The target was the very short patch repair endonuclease from an Opitutae bacterium.

Target sequence: MSPKARSRHMAKIRSRDTKPELAVRRALRLLGFKFRSGNTTVARLPGRPDFVLSDRATVLFVHGCFWHRHMNCAANRTPKTNIAFWRKKFAGNIARDRKATRELRRLGWRVLTLWECQTGSQNHLLQLLDRKLAAT

Starting antibody Fv, numbered sequentially along each chain: VH: EVKLVESGGGLVQPGGSLKLSCAASGITISGAAMSWVRQTPEKRLEWVAYIRADGKSSYYPDTVKGRFTISRDNAKNSLYLQMSSLRSEDTAMYYCARERVSRYGSATMDVWGAGTTVTVSS VL: DIQMTQSPSSLSASLGGKVTITCKASQDIDKDLAWYQHKPGKGPRLLIQYTSKLEPDIPSRFTGSGSGRDYSFSISNLEPEDIAIYYCLQDNLLQTFGGGTQLEIK

Structure prediction before any mutation:
């Protein structure tokens, strides 16, 4: 496998079924919520949410704290090199997140964002999801 | 017209037990998650228990975990808090509250009772 | 756990005046903040949810704002019935209340 093919393969793997996403998927199953996930199902919605709970008109995004700039989070450290590149990349991510949220809400969806730092304790994640999704 | 009414508070010795009740009228609680929240003598509010609408999940902060048990009887439109191994720090006014999730994803308590007093003293 | 630092712990103001109460979270709470009013002999009353969204039947003289870690709550045109303890609540991770603010009217 060429270095380019390996890089594309790793990027594809990183873009879905991340460790935080797997934790959220497990928690949703343990709590008994119905949901859809995976590229094909969610690709038709703005921002490509990680999970769609149609019976609750709710979409979930699971954001990495570094990539999506979770404010005051310990994982949100600015890289020390290539500052101009990283500033542009982070601004682009934030703009896309905000645009997707506005569009989804206009379409009637409730939008919930879970940060990777919130997925480390299963007990807390279960409580968080239960409280946020149990209405209706 | 919508009411949550707590009862079962009182004076108890340290190490003792007490069971609180919350009766709902004017609303049906079976479709809503419910919580208990307490106000200490210092006027701090502390969440102490949460139960899912169907009763299949419940949660507690570390300060009461293992000592308090929340339960519900949806047929009786009632919520309960069984408290055991009580400590002086558990002295408070105890409220039951209905949980609500907004379209923005906020989980708040929109209907509260007037509370019942628990005093843990030698 | 997310800690909420509410300021001030007490305040006194004149009828018809305006007061502002603040809450600071130990981390970003994504606007998941509510404000409650608590009077003796009654349960807490939800005034504002999701930072700035007024509950039904709450007068518009109650306002809320903020983002990230920093949130504010204001009451304008103070009335005698506004004497109460006010609390913020975050619901971003678990539920934790601010320490409360006792409002008095002089």
């Amino acid at each position: 496998m060429s270095p380019k093919a390996r890089s594309r393969h790793m990027a594809k793997i990183r873009s879905r079924d991340t460790k935080p996403e797997l934790a959220v998927r497990r928690a949703l199953r343990l709590l008994g919520f119905k949901f859809r996930s995976g590229n094909t199902t969610v690709a038709r919605l703005p921002g490509r949410p990680d999970f769609v709970l149609s019976d609750r008109a709710t979409v979930l995004f699971v954001h990495g704290c570094f990539w999506h700039r979770h404010m005051n989070c310990a994982a949100n450290r600015t890289p020390k090199t290539n500052i101009a590149f990283w500033r542009k990349k982070f601004a682009g991510n934030i703009a896309r997140d905000r645009k997707a949220t506005r569009e989804l809400r206009r379409l009637g969806w409730r939008v919930l964002t879970l940060w990777e730092c919130q997925t480390g304790s299963q007990n807390h994640l279960l409580q968080l999801l239960d409280r946020k999704l149990a209405a209706t | 017209e919508v009411k949550l009414v707590e009862s079962g508070g009182g004076l108890v010795q340290p190490g003792g037990s007490l069971k609180l009740s919350c009766a709902a009228s004017g609303i049906t609680i079976s479709g809503a998650a419910m919580s208990w929240v307490r106000q200490t003598p210092e006027k701090r509010l502390e969440w102490v228990a949460y139960i899912r609408a169907d009763g299949k999940s419940s949660y507690y902060p570390d300060t009461v975990k293992g000592r308090f048990t929340i339960s519900r009887d949806n047929a009786k439109n009632s919520l309960y808090l069984q408290m055991s191994s009580l400590r002086s720090e558990d002295t408070a006014m105890y409220y039951c509250a209905r949980e609500r999730v907004s379209r923005y994803g906020s989980a708040t308590m929109d209907v509260w009772g007037a509370g019942t007093t628990v005093t843990v003293s030698s | 756990d997310i800690q909420m630092t509410q300021s001030p712990s007490s305040l006194s103001a004149s009828l018809g005046g305006k007061v502002t109460i603040t809450c600071k979270a130990s981390q970003d709470i994504d606007k998941d903040l509510a404000w409650y009013q608590h009077k003796p002999g009654k349960g807490p009353r939800l005034l504002i949810q999701y930072t700035s969204k007024l509950e039904p039947d709450i007068p518009s003289r109650f306002t809320g704002s903020g983002s990230g870690r920093d949130y504010s709550f204001s009451i304008s045109n103070l009335e005698p019935e506004d004497i109460a303890i006010y609390y913020c609540l975050q619901d971003n991770l678990l539920q934790t209340f601010g320490g409360g603010t006792q409002l008095e009217i002089k």

All structures and effects on binding described here came from a prediction model and its scoring of the interface, not from measurement.

## Step 1: VH Val101→Leu

VH Val101→Leu, in CDR-H3, scored far below the starting design, which remained the baseline. Valine had rested against the target's Lys132 and Ala135. With leucine, the model could not place the antibody reliably. The longer side chain may not have fitted there, but there were no dependable contacts to confirm this.

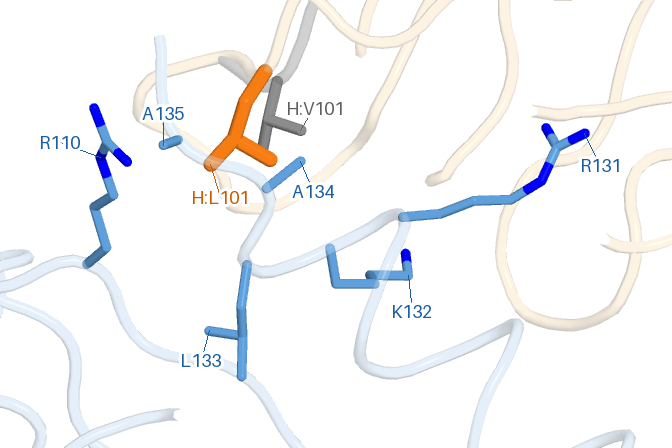
VH Val101→Leu near target Arg110 and Arg131 to Ala135, with the old side chain in gray, the new one in orange and target residues in blue. Here and below, any dashes link polar atoms that lie close in one sampled model; the text follows the consensus of the predictions, so the two can differ.

## Step 2: VL Leu93→Tyr

VL Leu93→Tyr, in CDR-L3, was superior by the score and became the baseline. Leucine had only grazed the target's His124. Tyrosine hydrogen-bonded to that histidine and lay against target Gln118 and Leu128. A ring with a polar tip probably suited this partly polar, partly greasy helical surface, outweighing the lost packing between VL Asp28 and target His70.

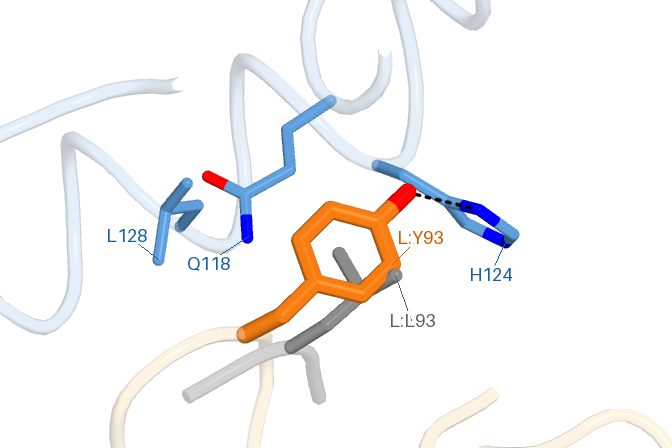
VL Leu93→Tyr with target Gln118, His124 and Leu128.

## Step 3: VH Arg100→Phe

VH Arg100→Phe scored level with the baseline and was not kept. This CDR-H3 arginine had made no lasting contact, whereas phenylalanine reached the target's last residue, Thr136. Touching a chain end, which is often mobile, apparently added little.

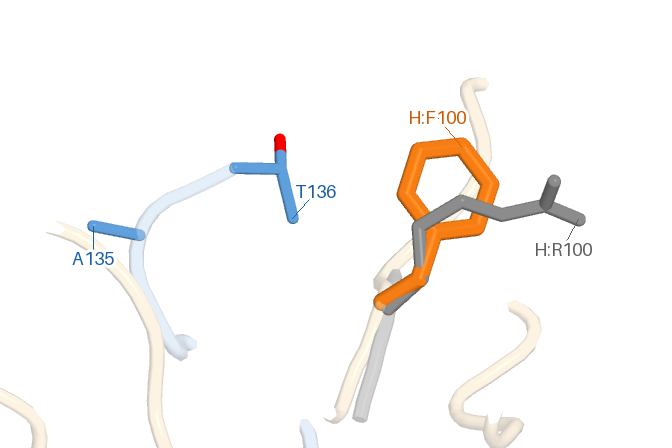
VH Arg100→Phe with target Ala135 and Thr136.

## Step 4: VH Val101→Ile / Tyr104→Phe

The CDR-H3 pair VH Val101→Ile / Tyr104→Phe was inferior by the score and was dropped. In this baseline, valine touched the target's Arg110 and Lys132, but isoleucine held only Lys132. Both aromatic residues at VH 104 merely skimmed the target. VH Tyr50 also lost its hydrogen bond to the backbone of target Asp130. The result echoed step 1 in hinting at limited room around VH 101, although either substitution could have been responsible.

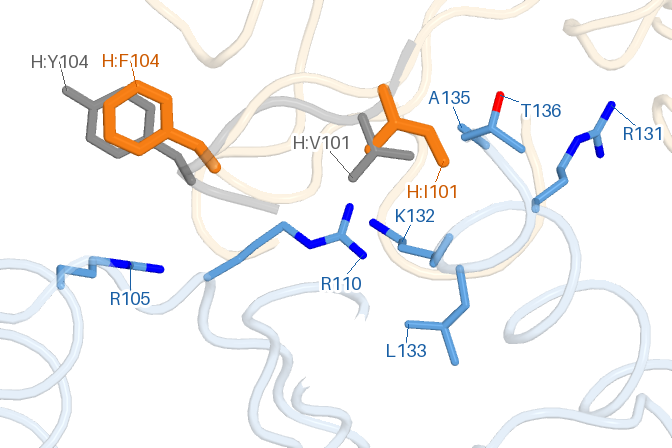
VH Val101→Ile / Tyr104→Phe with target residues including Arg105, Arg110 and Lys132.

## Step 5: VH Ser57→Ile / Ser58→Thr

In CDR-H2, VH Ser57→Ile / Ser58→Thr scored below the baseline, so both serines stayed. Ser57 had hydrogen-bonded to the target's Asp130, while isoleucine, lacking a hydroxyl, only brushed Asp130 and Leu31. Neither residue at VH 58 engaged the target. Hydrogen bonds from VH Tyr50 to target Asp130 and from VH Ser102 to target Arg110 also disappeared. Losing polar contacts without gaining firm packing was a plausible cause.

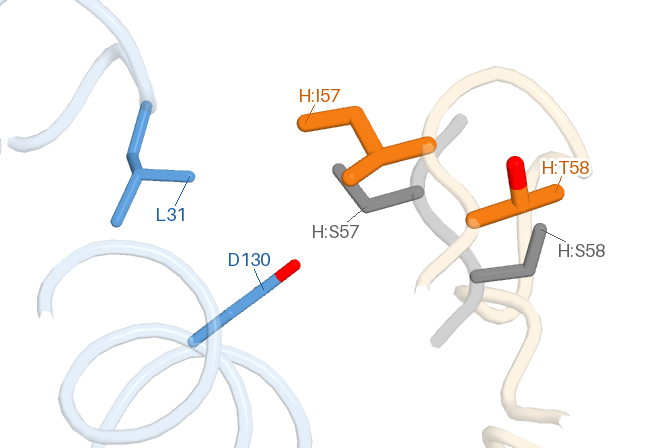
VH Ser57→Ile / Ser58→Thr with target Leu31 and Asp130.

## Step 6: VH Tyr50→Trp

VH Tyr50→Trp left the score essentially unchanged and was not adopted. The CDR-H2 tyrosine had leaned on the target's Arg131 and hydrogen-bonded to the Asp130 backbone. Tryptophan gave up that bond but covered Asp130, Arg131 and Ala134. Elsewhere, VL Asp28 and VH Tyr104 gained contacts, while VH Arg52, Ser102 and Ala107 lost some. The changes seemed to cancel out.

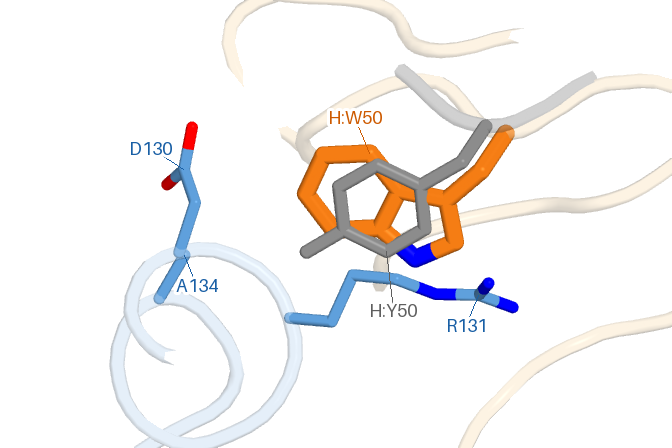
VH Tyr50→Trp with target Asp130, Arg131 and Ala134.

## Step 7: VH Ser57→Arg / Gly105→Met

VH Ser57→Arg / Gly105→Met scored above the baseline, and both were carried forward. In CDR-H3, methionine preserved glycine's backbone hydrogen bond to the target's Lys132. It added packing against that lysine and the strand residues Thr58, Arg110 and Leu112, a surface that a flexible, nonpolar side chain could plausibly follow. Arginine traded serine's bond to target Asp130 for contact with Leu31. Hydrogen bonds from VH Arg52 to target Leu31 and from VH Ser102 to target Arg110 were lost. Methionine added more contact, but neither substitution was tested alone.

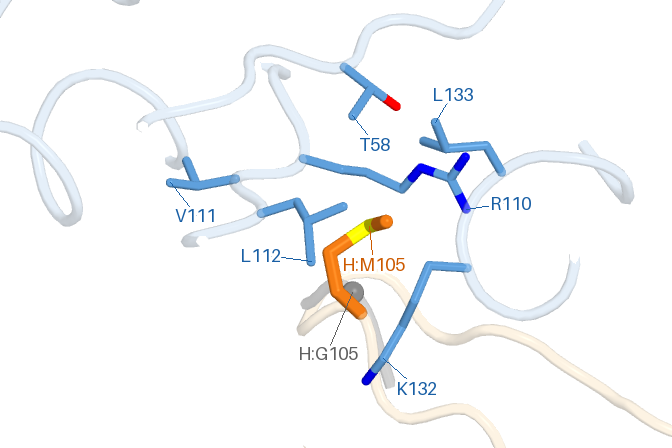
VH Gly105→Met with target residues including Thr58, Arg110, Leu112 and Lys132.

## Step 8: VH Arg57→Glu / VL Leu94→Ser

By the score, VH Arg57→Glu / VL Leu94→Ser was inferior, and the baseline stood. Glutamate abandoned the target's Leu31 and put a negative charge beside Asp130. In CDR-L3, leucine had covered target His124 and Gln127, whereas serine only grazed Arg131. Despite some new contacts elsewhere, VH Tyr59 lost its bond to the target's Leu126 backbone and VL Arg69 left target Met71. Charge repulsion, reduced packing or both could have explained the decline.

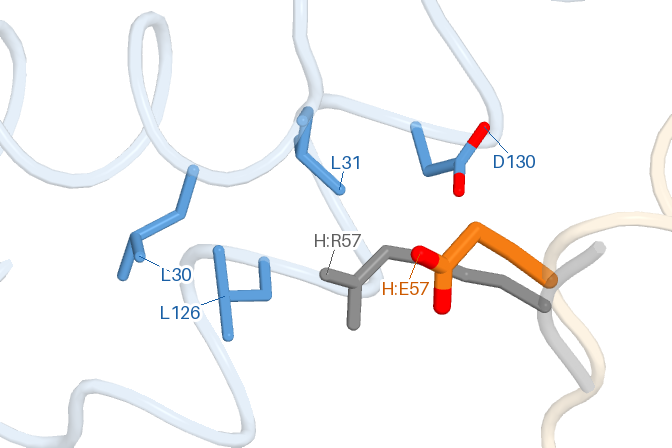
VH Arg57→Glu with target Leu30, Leu31, Leu126 and Asp130.

## Step 9: VH Lys56→Ala

VH Lys56→Ala scored about the same as the baseline and was set aside. Neither side chain at this CDR-H2 position made a steady contact with the target, which probably explained the indifference.

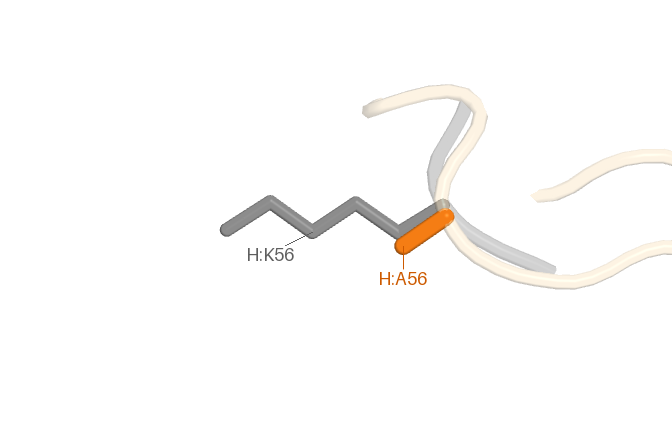
VH Lys56→Ala, with no target residue close enough to be drawn.

## Step 10: VL Leu94→Pro

VL Leu94→Pro scored below the baseline and was discarded. Leucine's packing against the target's His124 and Gln127 vanished, and proline made no lasting contact. VH Tyr59 again lost its bond to target Leu126, and contacts shifted in several other loops. Together with step 8, this suggested that VL 94 needed enough reach to meet the helix, though proline may also have constrained the loop.

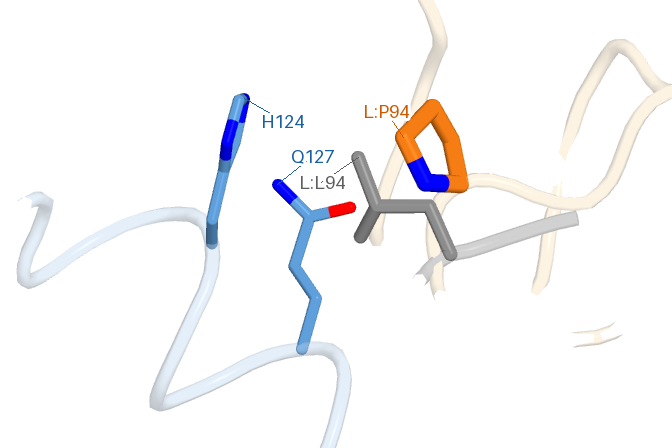
VL Leu94→Pro with target His124 and Gln127.

## Step 11: VH Tyr104→Val

VH Tyr104→Val proved inferior by the score, so tyrosine stayed. Tyrosine had only skimmed the target's Arg105, and valine only skimmed Arg110. These faint contacts did not explain the result, but the loss meant that the same position might have contributed in step 4.

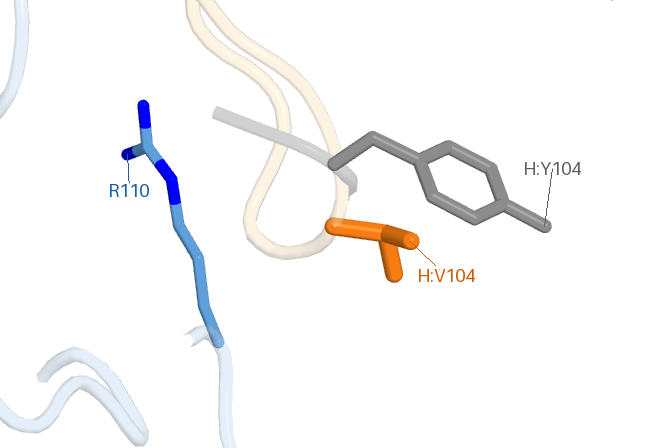
VH Tyr104→Val near target Arg110, with the old binder laid onto the new pose.

## Step 12: VH Arg103→Asp

The CDR-H3 charge reversal VH Arg103→Asp made no real difference to the score and was not retained. Arginine had brushed the target's Arg105 and Arg110, and aspartate brushed only Arg110. Although the charges were now complementary, no salt bridge formed, perhaps because the position was too peripheral.

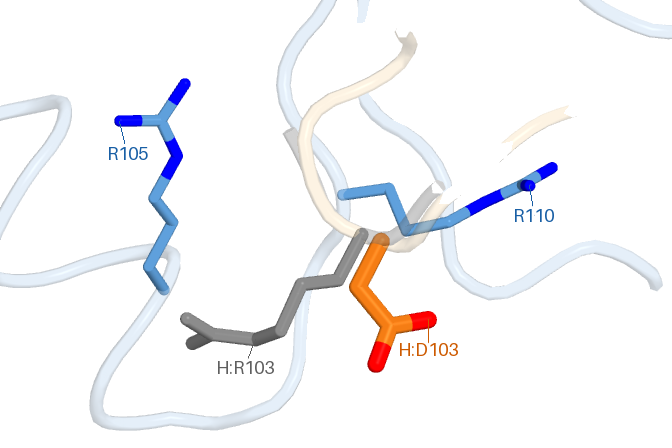
VH Arg103→Asp with target Arg105 and Arg110.

## Step 13: VH Met105→Asn / VL Gln95→Thr

VH Met105→Asn / VL Gln95→Thr scored below the baseline and was rejected. Asparagine kept the backbone bond to the target's Lys132 and the contact with Arg110, but lost the packing against Thr58, Leu112 and Lys132. In CDR-L3, threonine still hydrogen-bonded to target Arg131, without lying along it as glutamine had. VH Ala107 also lost touch with target Lys132. Since both substituted positions kept their hydrogen bonds, reduced packing was the likelier cause, though its share at each site was unresolved.

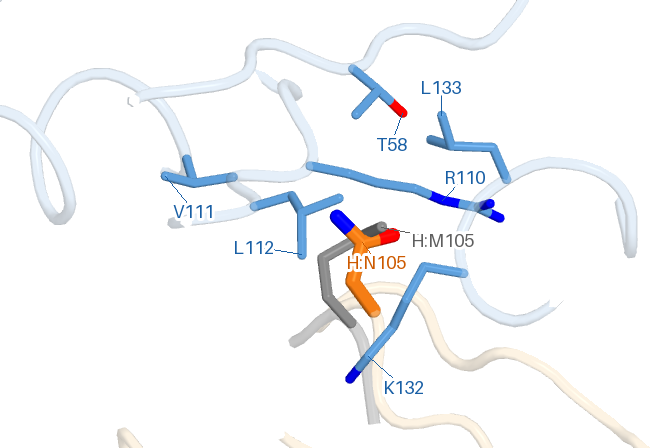
VH Met105→Asn with target residues including Thr58, Arg110, Leu112 and Lys132.

## Step 14: VH Tyr59→Arg

VH Tyr59→Arg was far inferior by the score and was not kept. This CDR-H2 tyrosine had lain across the target's Leu126, Gln127 and Asp130, hydrogen-bonding to Asp130 and the Leu126 backbone. With arginine, no trustworthy binding arrangement emerged. A positive charge near Asp130 apparently could not replace the ring and its hydroxyl.

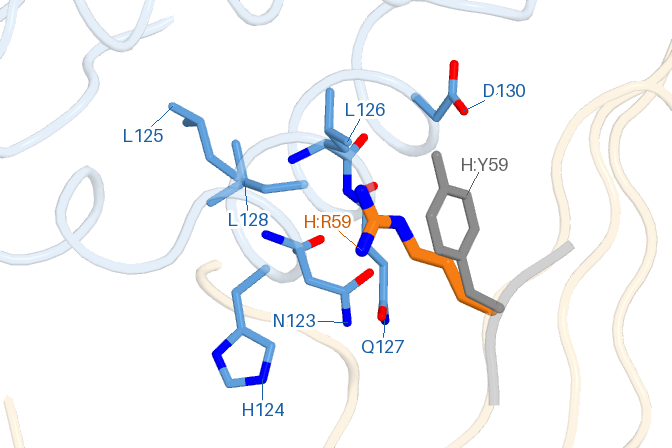
VH Tyr59→Arg near target Asn123 to Leu128 and Asp130, with the variant laid onto the earlier design's pose.

## What the predictions favored

The best design was the step 7 baseline, carrying VH Ser57→Arg / VH Gly105→Met / VL Leu93→Tyr. It scored far above the start, and its interface was predicted with moderate confidence.

Final sequence: VH: EVKLVESGGGLVQPGGSLKLSCAASGITISGAAMSWVRQTPEKRLEWVAYIRADGKRSYYPDTVKGRFTISRDNAKNSLYLQMSSLRSEDTAMYYCARERVSRYMSATMDVWGAGTTVTVSS VL: DIQMTQSPSSLSASLGGKVTITCKASQDIDKDLAWYQHKPGKGPRLLIQYTSKLEPDIPSRFTGSGSGRDYSFSISNLEPEDIAIYYCLQDNYLQTFGGGTQLEIK

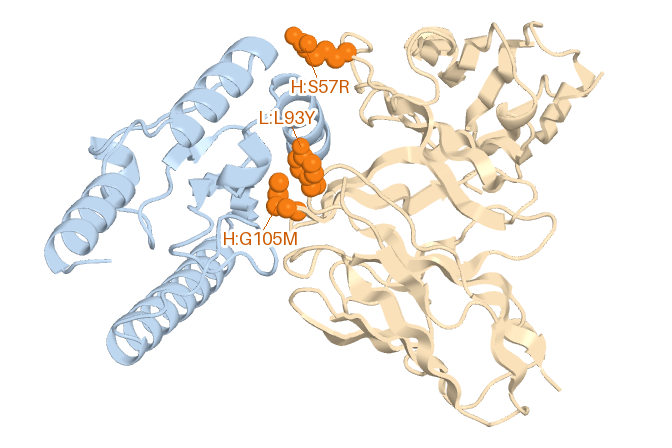
The final complex, with the target in pale blue, the binder in pale orange and side chains that differ from the start as orange spheres.

The modelled interface centered on the target's helix from Asn123 to Leu133. Its charges met opposite ones: Asp130 paired with VH Arg52, Arg131 with VH Glu99, and Lys132 with VL Asp32 and Asp91. VH Trp47, VH Tyr50 and VL Gln95 lined Arg131, while VL Asp28 and Arg69 held the target's His70 to Asn72 loop.

Around these, the predictions favored tyrosines that both packed and hydrogen-bonded at VH 59 and VL 93, a compact valine at VH 101, leucine at VL 94 and, for unclear reasons, tyrosine at VH 104. On evidence from paired substitutions only, they also favored a long nonpolar side chain at VH 105 and arginine at VH 57. The changes tried at VH 50, 56, 100 and 103 brought no predicted gain. The predictions argued against enlarging VH 101, removing the ring at VH 59, shortening VL 94 and, less certainly, placing an acid beside the target's Asp130.